The starting design is a 75-residue minibinder that rests its second and third helices against an oxygen-binding protein from Herbaspirillum.

Target: MLRGPQQAICDPPVVPQPAHRLLALCEESGLRRLVLHHMRRLRHSPLFARSHHCFDCVTSRTADFVVESCGGPLYYSRRHAHLQAGAGLPLLLDEAGRELWLVQLWHTFDDIGFPPALRADFWAWAEPLSLHLLVRHALIEPPRRYPYELVRSWFHSPATDMLPPIADLIRPSGRSEP

Starting design: SEKSSAEYLKQLKELFEKLEKKFADSKDEDVKEILEKLKFWVEIFEKKVSDPEGSNNPYLKIRIRIVIRFVKNLL

Modelled complex:
Amino acid sequence: MLRGPQQAICDPPVVPQPAHRLLALCEESGLRRLVLHHMRRLRHSPLFARSHHCFDCVTSRTADFVVESCGGPLYYSRRHAHLQAGAGLPLLLDEAGRELWLVQLWHTFDDIGFPPALRADFWAWAEPLSLHLLVRHALIEPPRRYPYELVRSWFHSPATDMLPPIADLIRPSGRSEP
Amino acid sequence: SEKSSAEYLKQLKELFEKLEKKFADSKDEDVKEILEKLKFWVEIFEKKVSDPEGSNNPYLKIRIRIVIRFVKNLL
Repeated sequence: MLRGPQQAICDPPVVPQPAHRLLALCEESGLRRLVLHHMRRLRHSPLFARSHHCFDCVTSRTADFVVESCGGPLYYSRRHAHLQAGAGLPLLLDEAGRELWLVQLWHTFDDIGFPPALRADFWAWAEPLSLHLLVRHALIEPPRRYPYELVRSWFHSPATDMLPPIADLIRPSGRSEP
Repeated sequence: SEKSSAEYLKQLKELFEKLEKKFADSKDEDVKEILEKLKFWVEIFEKKVSDPEGSNNPYLKIRIRIVIRFVKNLL
């Protein structure tokens, strides 16, 4: 069950409670750092809604939501009570946007050295959450599911490293090597 | 019911041809750079799809779908 704003969950899969050890071991600062770096990877993507007015504000709201959802203080509920449920979080416009959101989360784990023992726990919450972040008409039936071990198997394959970097889609002047 | 990597690649190639026609007379250097980059990605995807190990990798489909969406945004 999500701890943030109340939302209807009848159509997308139920989002499980985040594991308690996420907050216990990462603390608020670790979770906020994960969100910050994930949002930085997404910042200039053309595949997401563009209605944000302030990158730092959206990032802070998202981090408040993640910390609260993991059992922390009610930062999101208290600071953003004036928002409709989910309105303060980035929306995913289509399934390709959700797939990009997930792939960039995976890479963020490596970027910041997120504790390997906690990666599957965070993913188990974030992957179904991403289905709730889709605009309603973009939800595929049945939804594609990307459990942690499936994605892990992709990135332990040498063939995956041969593909062009995703970041190249968002840096028109950046044809530099990875 | 789900498309194969080859079917997604065919879709991407058709969309890329439309994009090339749309910008055939463009002198914008940013547009030229994007088109060259997309052509390179299509060539990489062609090699990966023709390889049996590549065609069985579900991540390849995801990457092709992402590029399809990017091309659609430019059309």

Helix 2 follows the target loop from Met162 to Ser173, while helix 3 reaches target Leu100, Trp154 and Pro46. All structures and binding effects here are computed, not measured. Each mutant alters the binder and is compared with the reference, the best design so far.

## Mutant 1

Does Tyr59Pro improve or worsen binding?

Result: It greatly worsens predicted binding. In helix 3, Tyr59 lies against target Val103, Trp154, Phe155, Thr160 and Leu163. Proline offers less surface and can strain a helix, which may explain why no reliable pose emerges.

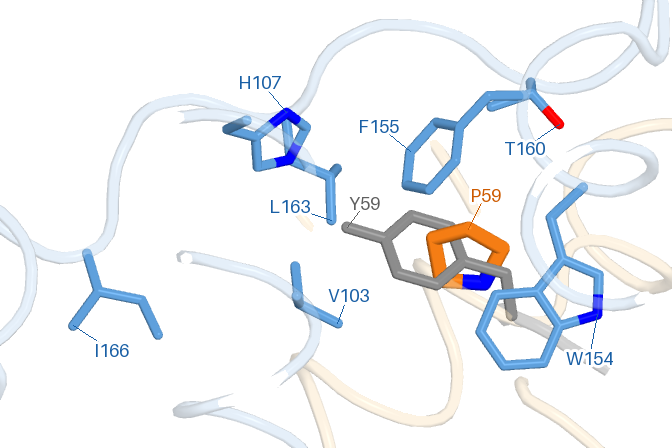
Tyr59Pro near target Trp154 and Phe155, with the old side chain gray, the new one orange and target residues blue. In every panel, a dashed line is a polar contact in that particular model; the text goes by what most predictions agree on, which may be fewer bonds.

## Mutant 2

Does Lys37Glu/Leu60Pro/Phe70Asn at least match the reference?

Result: No, it is predicted to fall far short, and its pose is uncertain. Lys37 originally hydrogen-bonds to the backbone of target Asp168, Leu60 grazes target Leu163, and Phe70 covers target Pro46 and Leu169. Charge reversal, a helical proline or lost hydrophobic surface could each contribute.

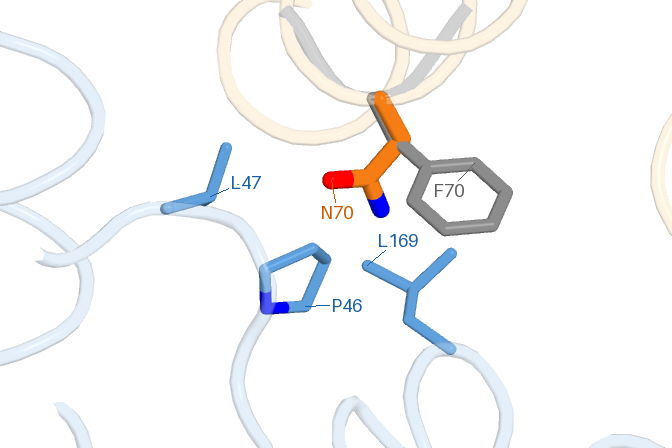
Phe70Asn, overlaid on the earlier pose, near target Pro46, Leu47 and Leu169.

## Mutant 3

Which way does Ile34Phe move binding?

Result: Upward, in the prediction, so this becomes the reference. Ile34, in helix 2, makes no lasting target contact, whereas phenylalanine reaches target Leu169. Binder Val67 also meets that leucine, and Phe70 meets target Leu100, suggesting a fuller hydrophobic seal.

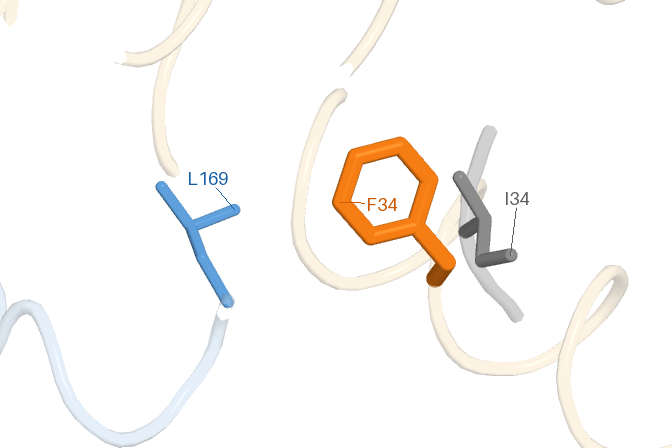
Ile34Phe beside target Leu169.

## Mutant 4

Does Glu33Ser/Ile62Arg/Ile66Trp hurt binding?

Result: Yes, predicted binding suffers badly, with no dependable pose. In the reference, Glu33 has no stable contact, Ile62 touches target Glu99, Tyr146 and Trp154, and Ile66 touches target Leu100. Arginine and tryptophan may crowd these sites, though neither is tested alone.

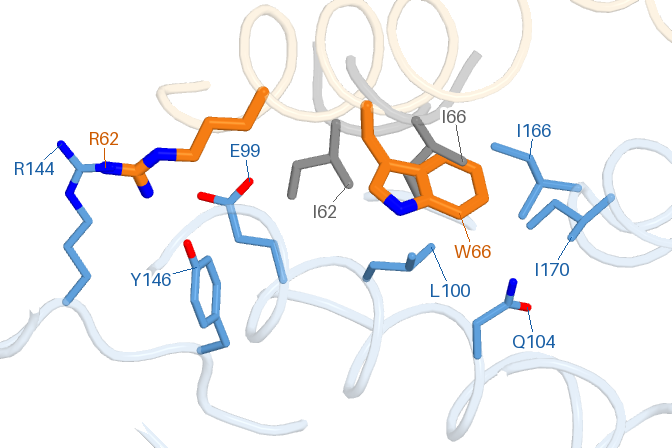
Ile62Arg and Ile66Trp near target Glu99, Leu100 and Tyr146.

## Mutant 5

With Phe34 now present, is Tyr59Pro a poorer binder than the reference?

Result: Yes, far poorer by prediction. Proline still touches target Val103, Trp154 and Phe155, but not Thr160 or Leu163. Binder Arg69 also loses its salt bridge to target Asp94, so the disturbance seems to travel along helix 3.

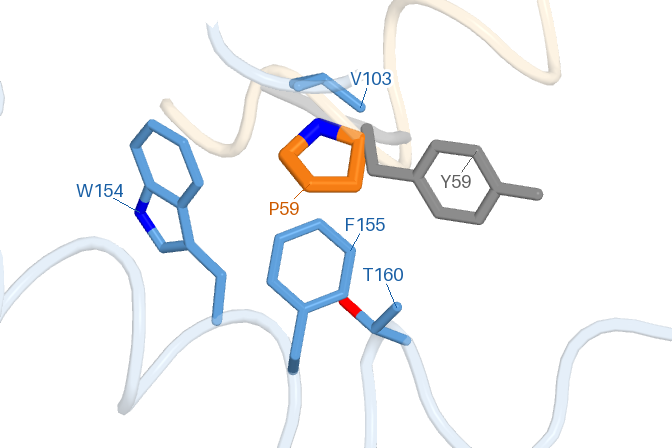
Tyr59Pro near target Val103, Trp154 and Phe155, with the old binder overlaid on the new pose.

## Mutant 6

Does Leu60His/Arg63Lys/Phe70Tyr help or harm binding?

Result: It harms predicted binding greatly. His60 settles against target Leu163, and Lys63 preserves arginine's contacts. Tyr70 hydrogen-bonds to the backbone of target Arg171 but gives up Ser45, Leu100 and Ile170. Trading largely nonpolar contact for a polar bond may be costly, but the substitutions cannot be separated.

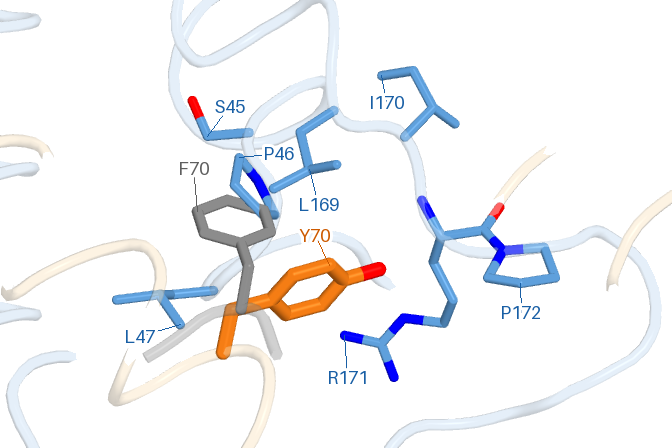
Phe70Tyr near target Pro46, Leu169 and Arg171.

## Mutant 7

Is Phe45Val at least as good as the reference?

Result: No, it is computed to be far worse and cannot be placed reliably. Phe45, in helix 2, leans on target Leu163. Valine is shorter and less suited to helices, so it may weaken both that contact and the binder's fold.

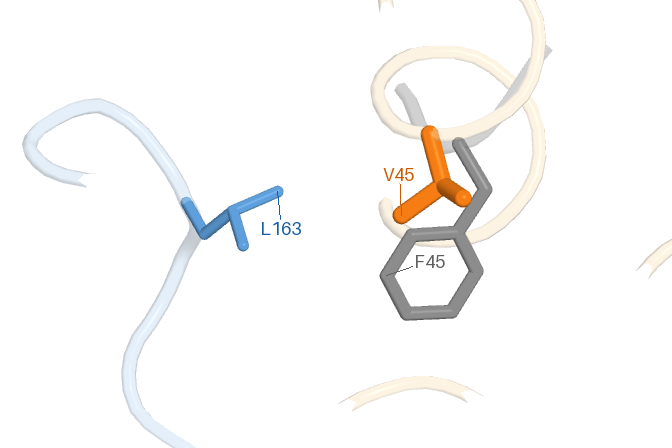
Phe45Val beside target Leu163.

## Mutant 8

In which direction does Asn57His shift binding?

Result: Predicted binding improves, and the substitution is kept. From the loop before helix 3, Asn57 only brushes target Trp154, Ser157, Ala159 and Thr160. Histidine sits firmly against Trp154 and Ala159, probably helped by its flat ring.

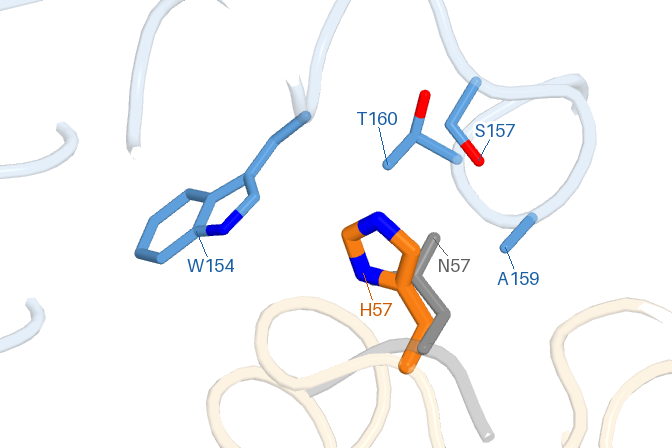
Asn57His near target Trp154, Ser157, Ala159 and Thr160.

## Mutant 9

Before it goes on an order sheet, does Tyr59Lys hurt binding?

Result: Yes, the predicted loss is large, and no trustworthy pose is found. A flexible, charged chain is probably a poor replacement for tyrosine's ring among target Val103, Trp154, Phe155 and Leu163.

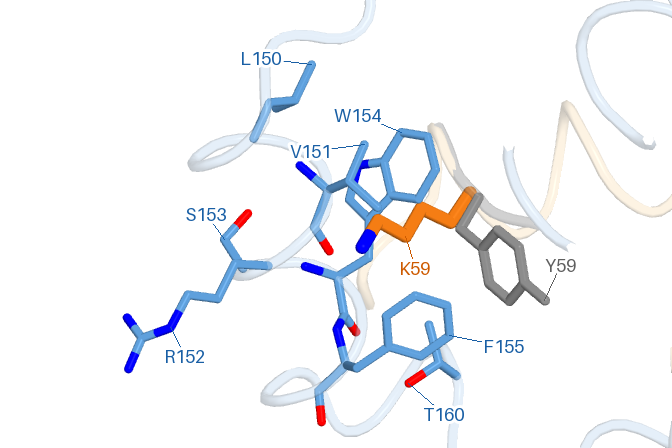
Tyr59Lys, overlaid on the earlier pose, near target Trp154, Phe155 and Thr160.

## Mutant 10

Is Tyr59Leu a weaker binder than the reference?

Result: Yes, it is predicted to be much weaker. Leucine retains target Trp154 and Phe155 but misses Val103, Thr160 and Leu163. Hydrophobicity alone seems insufficient; the site apparently needs tyrosine's reach and shape.

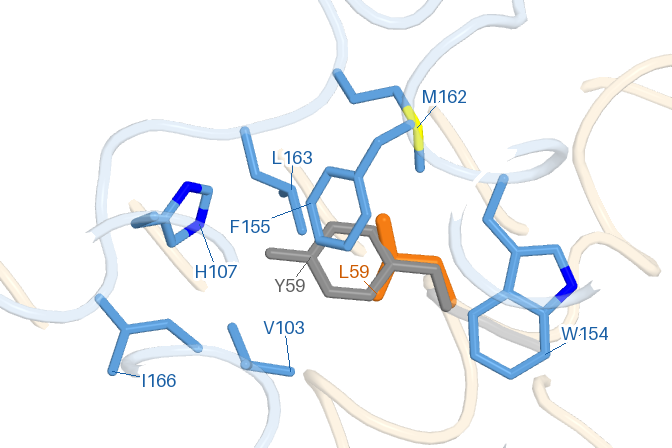
Tyr59Leu near target Val103, Trp154, Phe155 and Leu163.

## Mutant 11

Does Ile62Met strengthen or weaken binding to the target?

Result: It strengthens modelled binding, so this becomes the reference. Methionine keeps isoleucine's contacts with target Glu99, Tyr146 and Trp154 and adds Val103. Its unbranched, flexible chain may mold itself to the space between them.

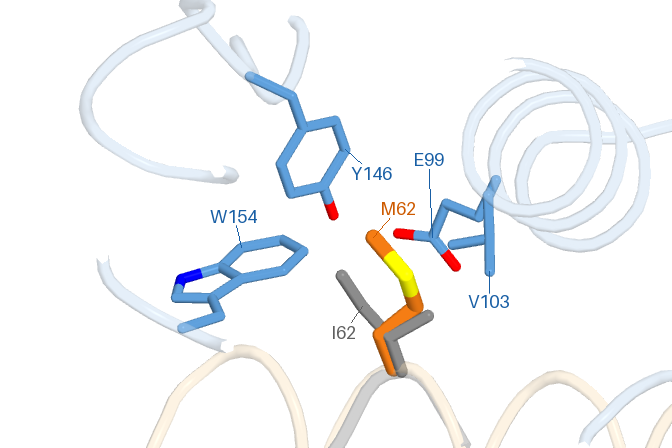
Ile62Met among target Glu99, Val103, Tyr146 and Trp154.

## Mutant 12

Does Trp41Phe/Arg63Gln/Phe70Ile reach the bar set by the reference?

Result: Yes, and it is predicted to surpass it, so all three carry forward. In helix 2, Phe41 keeps tryptophan's hold on target Pro164, Pro165, Ile166 and Leu169, releasing Asp168. In helix 3, Gln63 leaves target Leu163 but retains Ile166 and the hydrogen bond to Pro164's backbone. Ile70 keeps target Pro46 and trades Leu100 and Leu169 for Leu47.

Binder Phe34 now reaches target Pro46, while Met62 loses target Val103. Smaller side chains may let the helices settle differently, but no single substitution can take the credit.

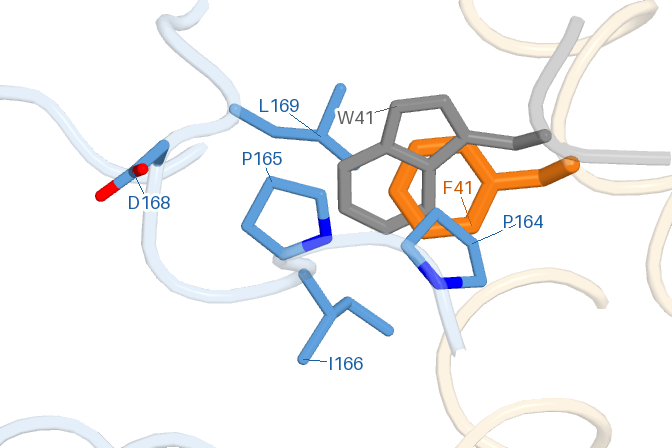
Trp41Phe near target Pro164, Pro165, Ile166, Asp168 and Leu169.

## Mutant 13

Which way does binding go with Met62Phe?

Result: Sharply downward, in the prediction. The ring keeps methionine's partners and regains target Val103, so reaching that valine is not enough. Binder Phe34 loses target Pro46, Ile170 and Pro172, suggesting that rigid bulk at 62 shifts the binder.

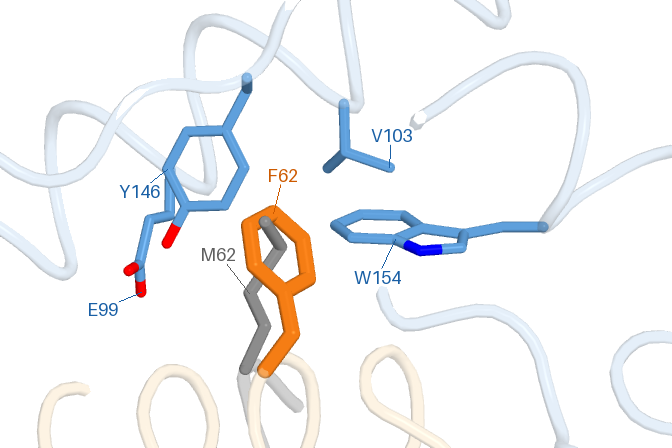
Met62Phe among target Glu99, Val103, Tyr146 and Trp154.

## Mutant 14

Does Glu2Lys damage binding?

Result: Yes, predicted binding suffers greatly. Near the binder's N-terminus, Glu2 forms a salt bridge with target Arg144. Lysine makes no lasting contact and probably repels the arginine. Binder Phe34 also slips off target Pro46 and Ile170.

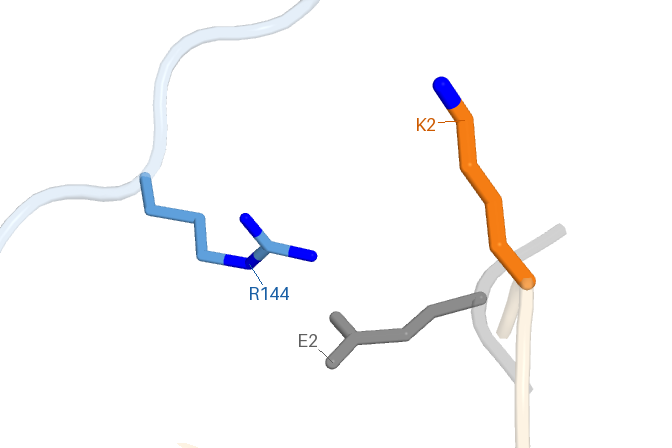
Glu2Lys beside target Arg144.

## Mutant 15

Is Lys37Leu a poorer binder than the reference?

Result: Yes, a far poorer one by prediction. Leucine keeps lysine's contact with target Leu169 and adds Asp168, which does not itself explain the loss. Removing a positive charge near that aspartate may matter, as may binder Phe34 leaving target Pro46 and Ile70 leaving target Leu47.

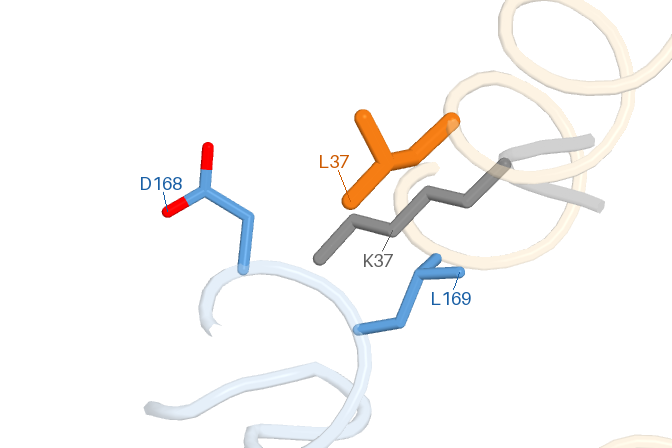
Lys37Leu beside target Asp168 and Leu169.

## Mutant 16

Does Asp28Ser/Pro58Ala/Ile70Leu improve or worsen binding?

Result: It greatly worsens computed binding. Ser28 loses a faint loop contact with target Gly174, and Ala58, like proline, only skims target Trp154. Leu70 adds target Leu169 and Ile170, while binder Phe34 loses target Pro46, Ile170 and Pro172. Leucine may displace the ring, though its effect is not isolated.

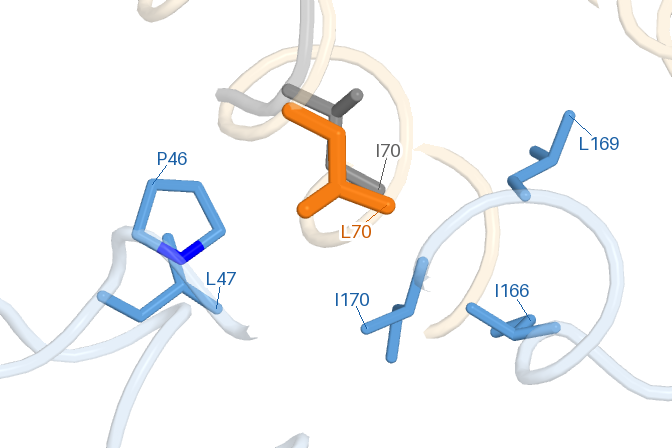
Ile70Leu near target Pro46, Leu47, Leu169 and Ile170.

## Mutant 17

Does His57Tyr at least equal the reference?

Result: No, it is predicted to fall far short. Histidine rests on target Trp154 and Thr160, whereas tyrosine hydrogen-bonds to Thr160 and loses Trp154. The larger ring apparently fits less well.

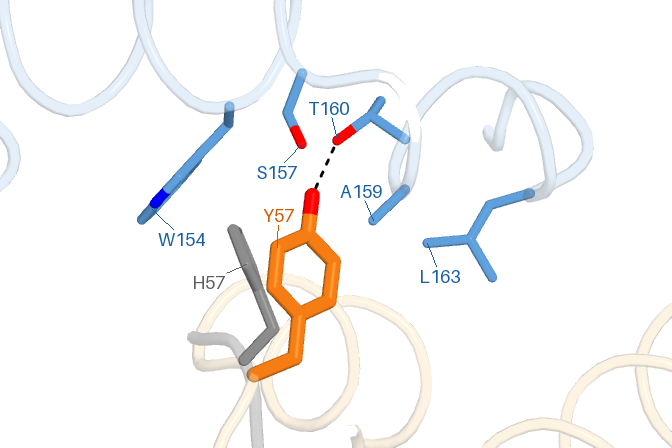
His57Tyr near target Trp154 and Thr160.

## What the target wants

The best design is mutant 12, which carries Ile34Phe/Trp41Phe/Asn57His/Ile62Met/Arg63Gln/Phe70Ile. It has a confidently modelled interface and is predicted to bind far better than the start.

Final design: SEKSSAEYLKQLKELFEKLEKKFADSKDEDVKEFLEKLKFFVEIFEKKVSDPEGSNHPYLKMQIRIVIRIVKNLL

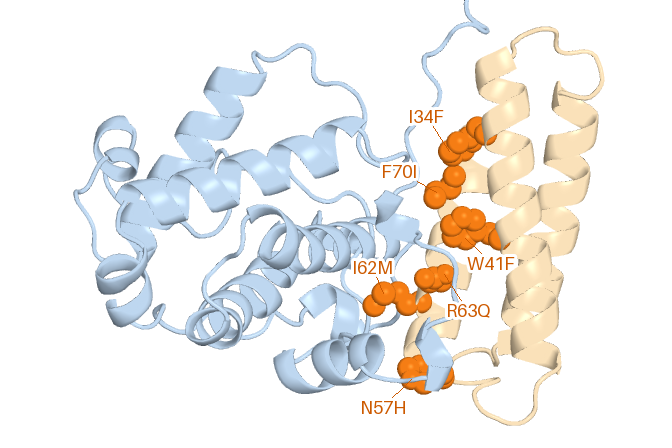
The final complex, with the target pale blue, the binder pale orange and side chains that differ from the start as orange spheres.

Around target Trp154, the predictions favor well-fitted shapes on the binder: tyrosine at 59, compact histidine at 57 and flexible methionine at 62. Near target Pro46 and Leu169, they favor phenylalanine at 34. Phe41, Gln63 and Ile70 are supported as a set, supplying nonpolar contact and a hydrogen bond to the target backbone.

They also favor keeping binder Glu2 opposite target Arg144, along with Lys37 and Phe45. Binder Arg65 and Arg69 form salt bridges with target Glu99 and Asp94, though neither is tested by substitution.

The predictions disfavor proline, lysine or leucine at 59, bulkier rings at 57 and 62, and charge reversal at 2. Added contacts are a poor guide when they come at the cost of Phe34's place against the target.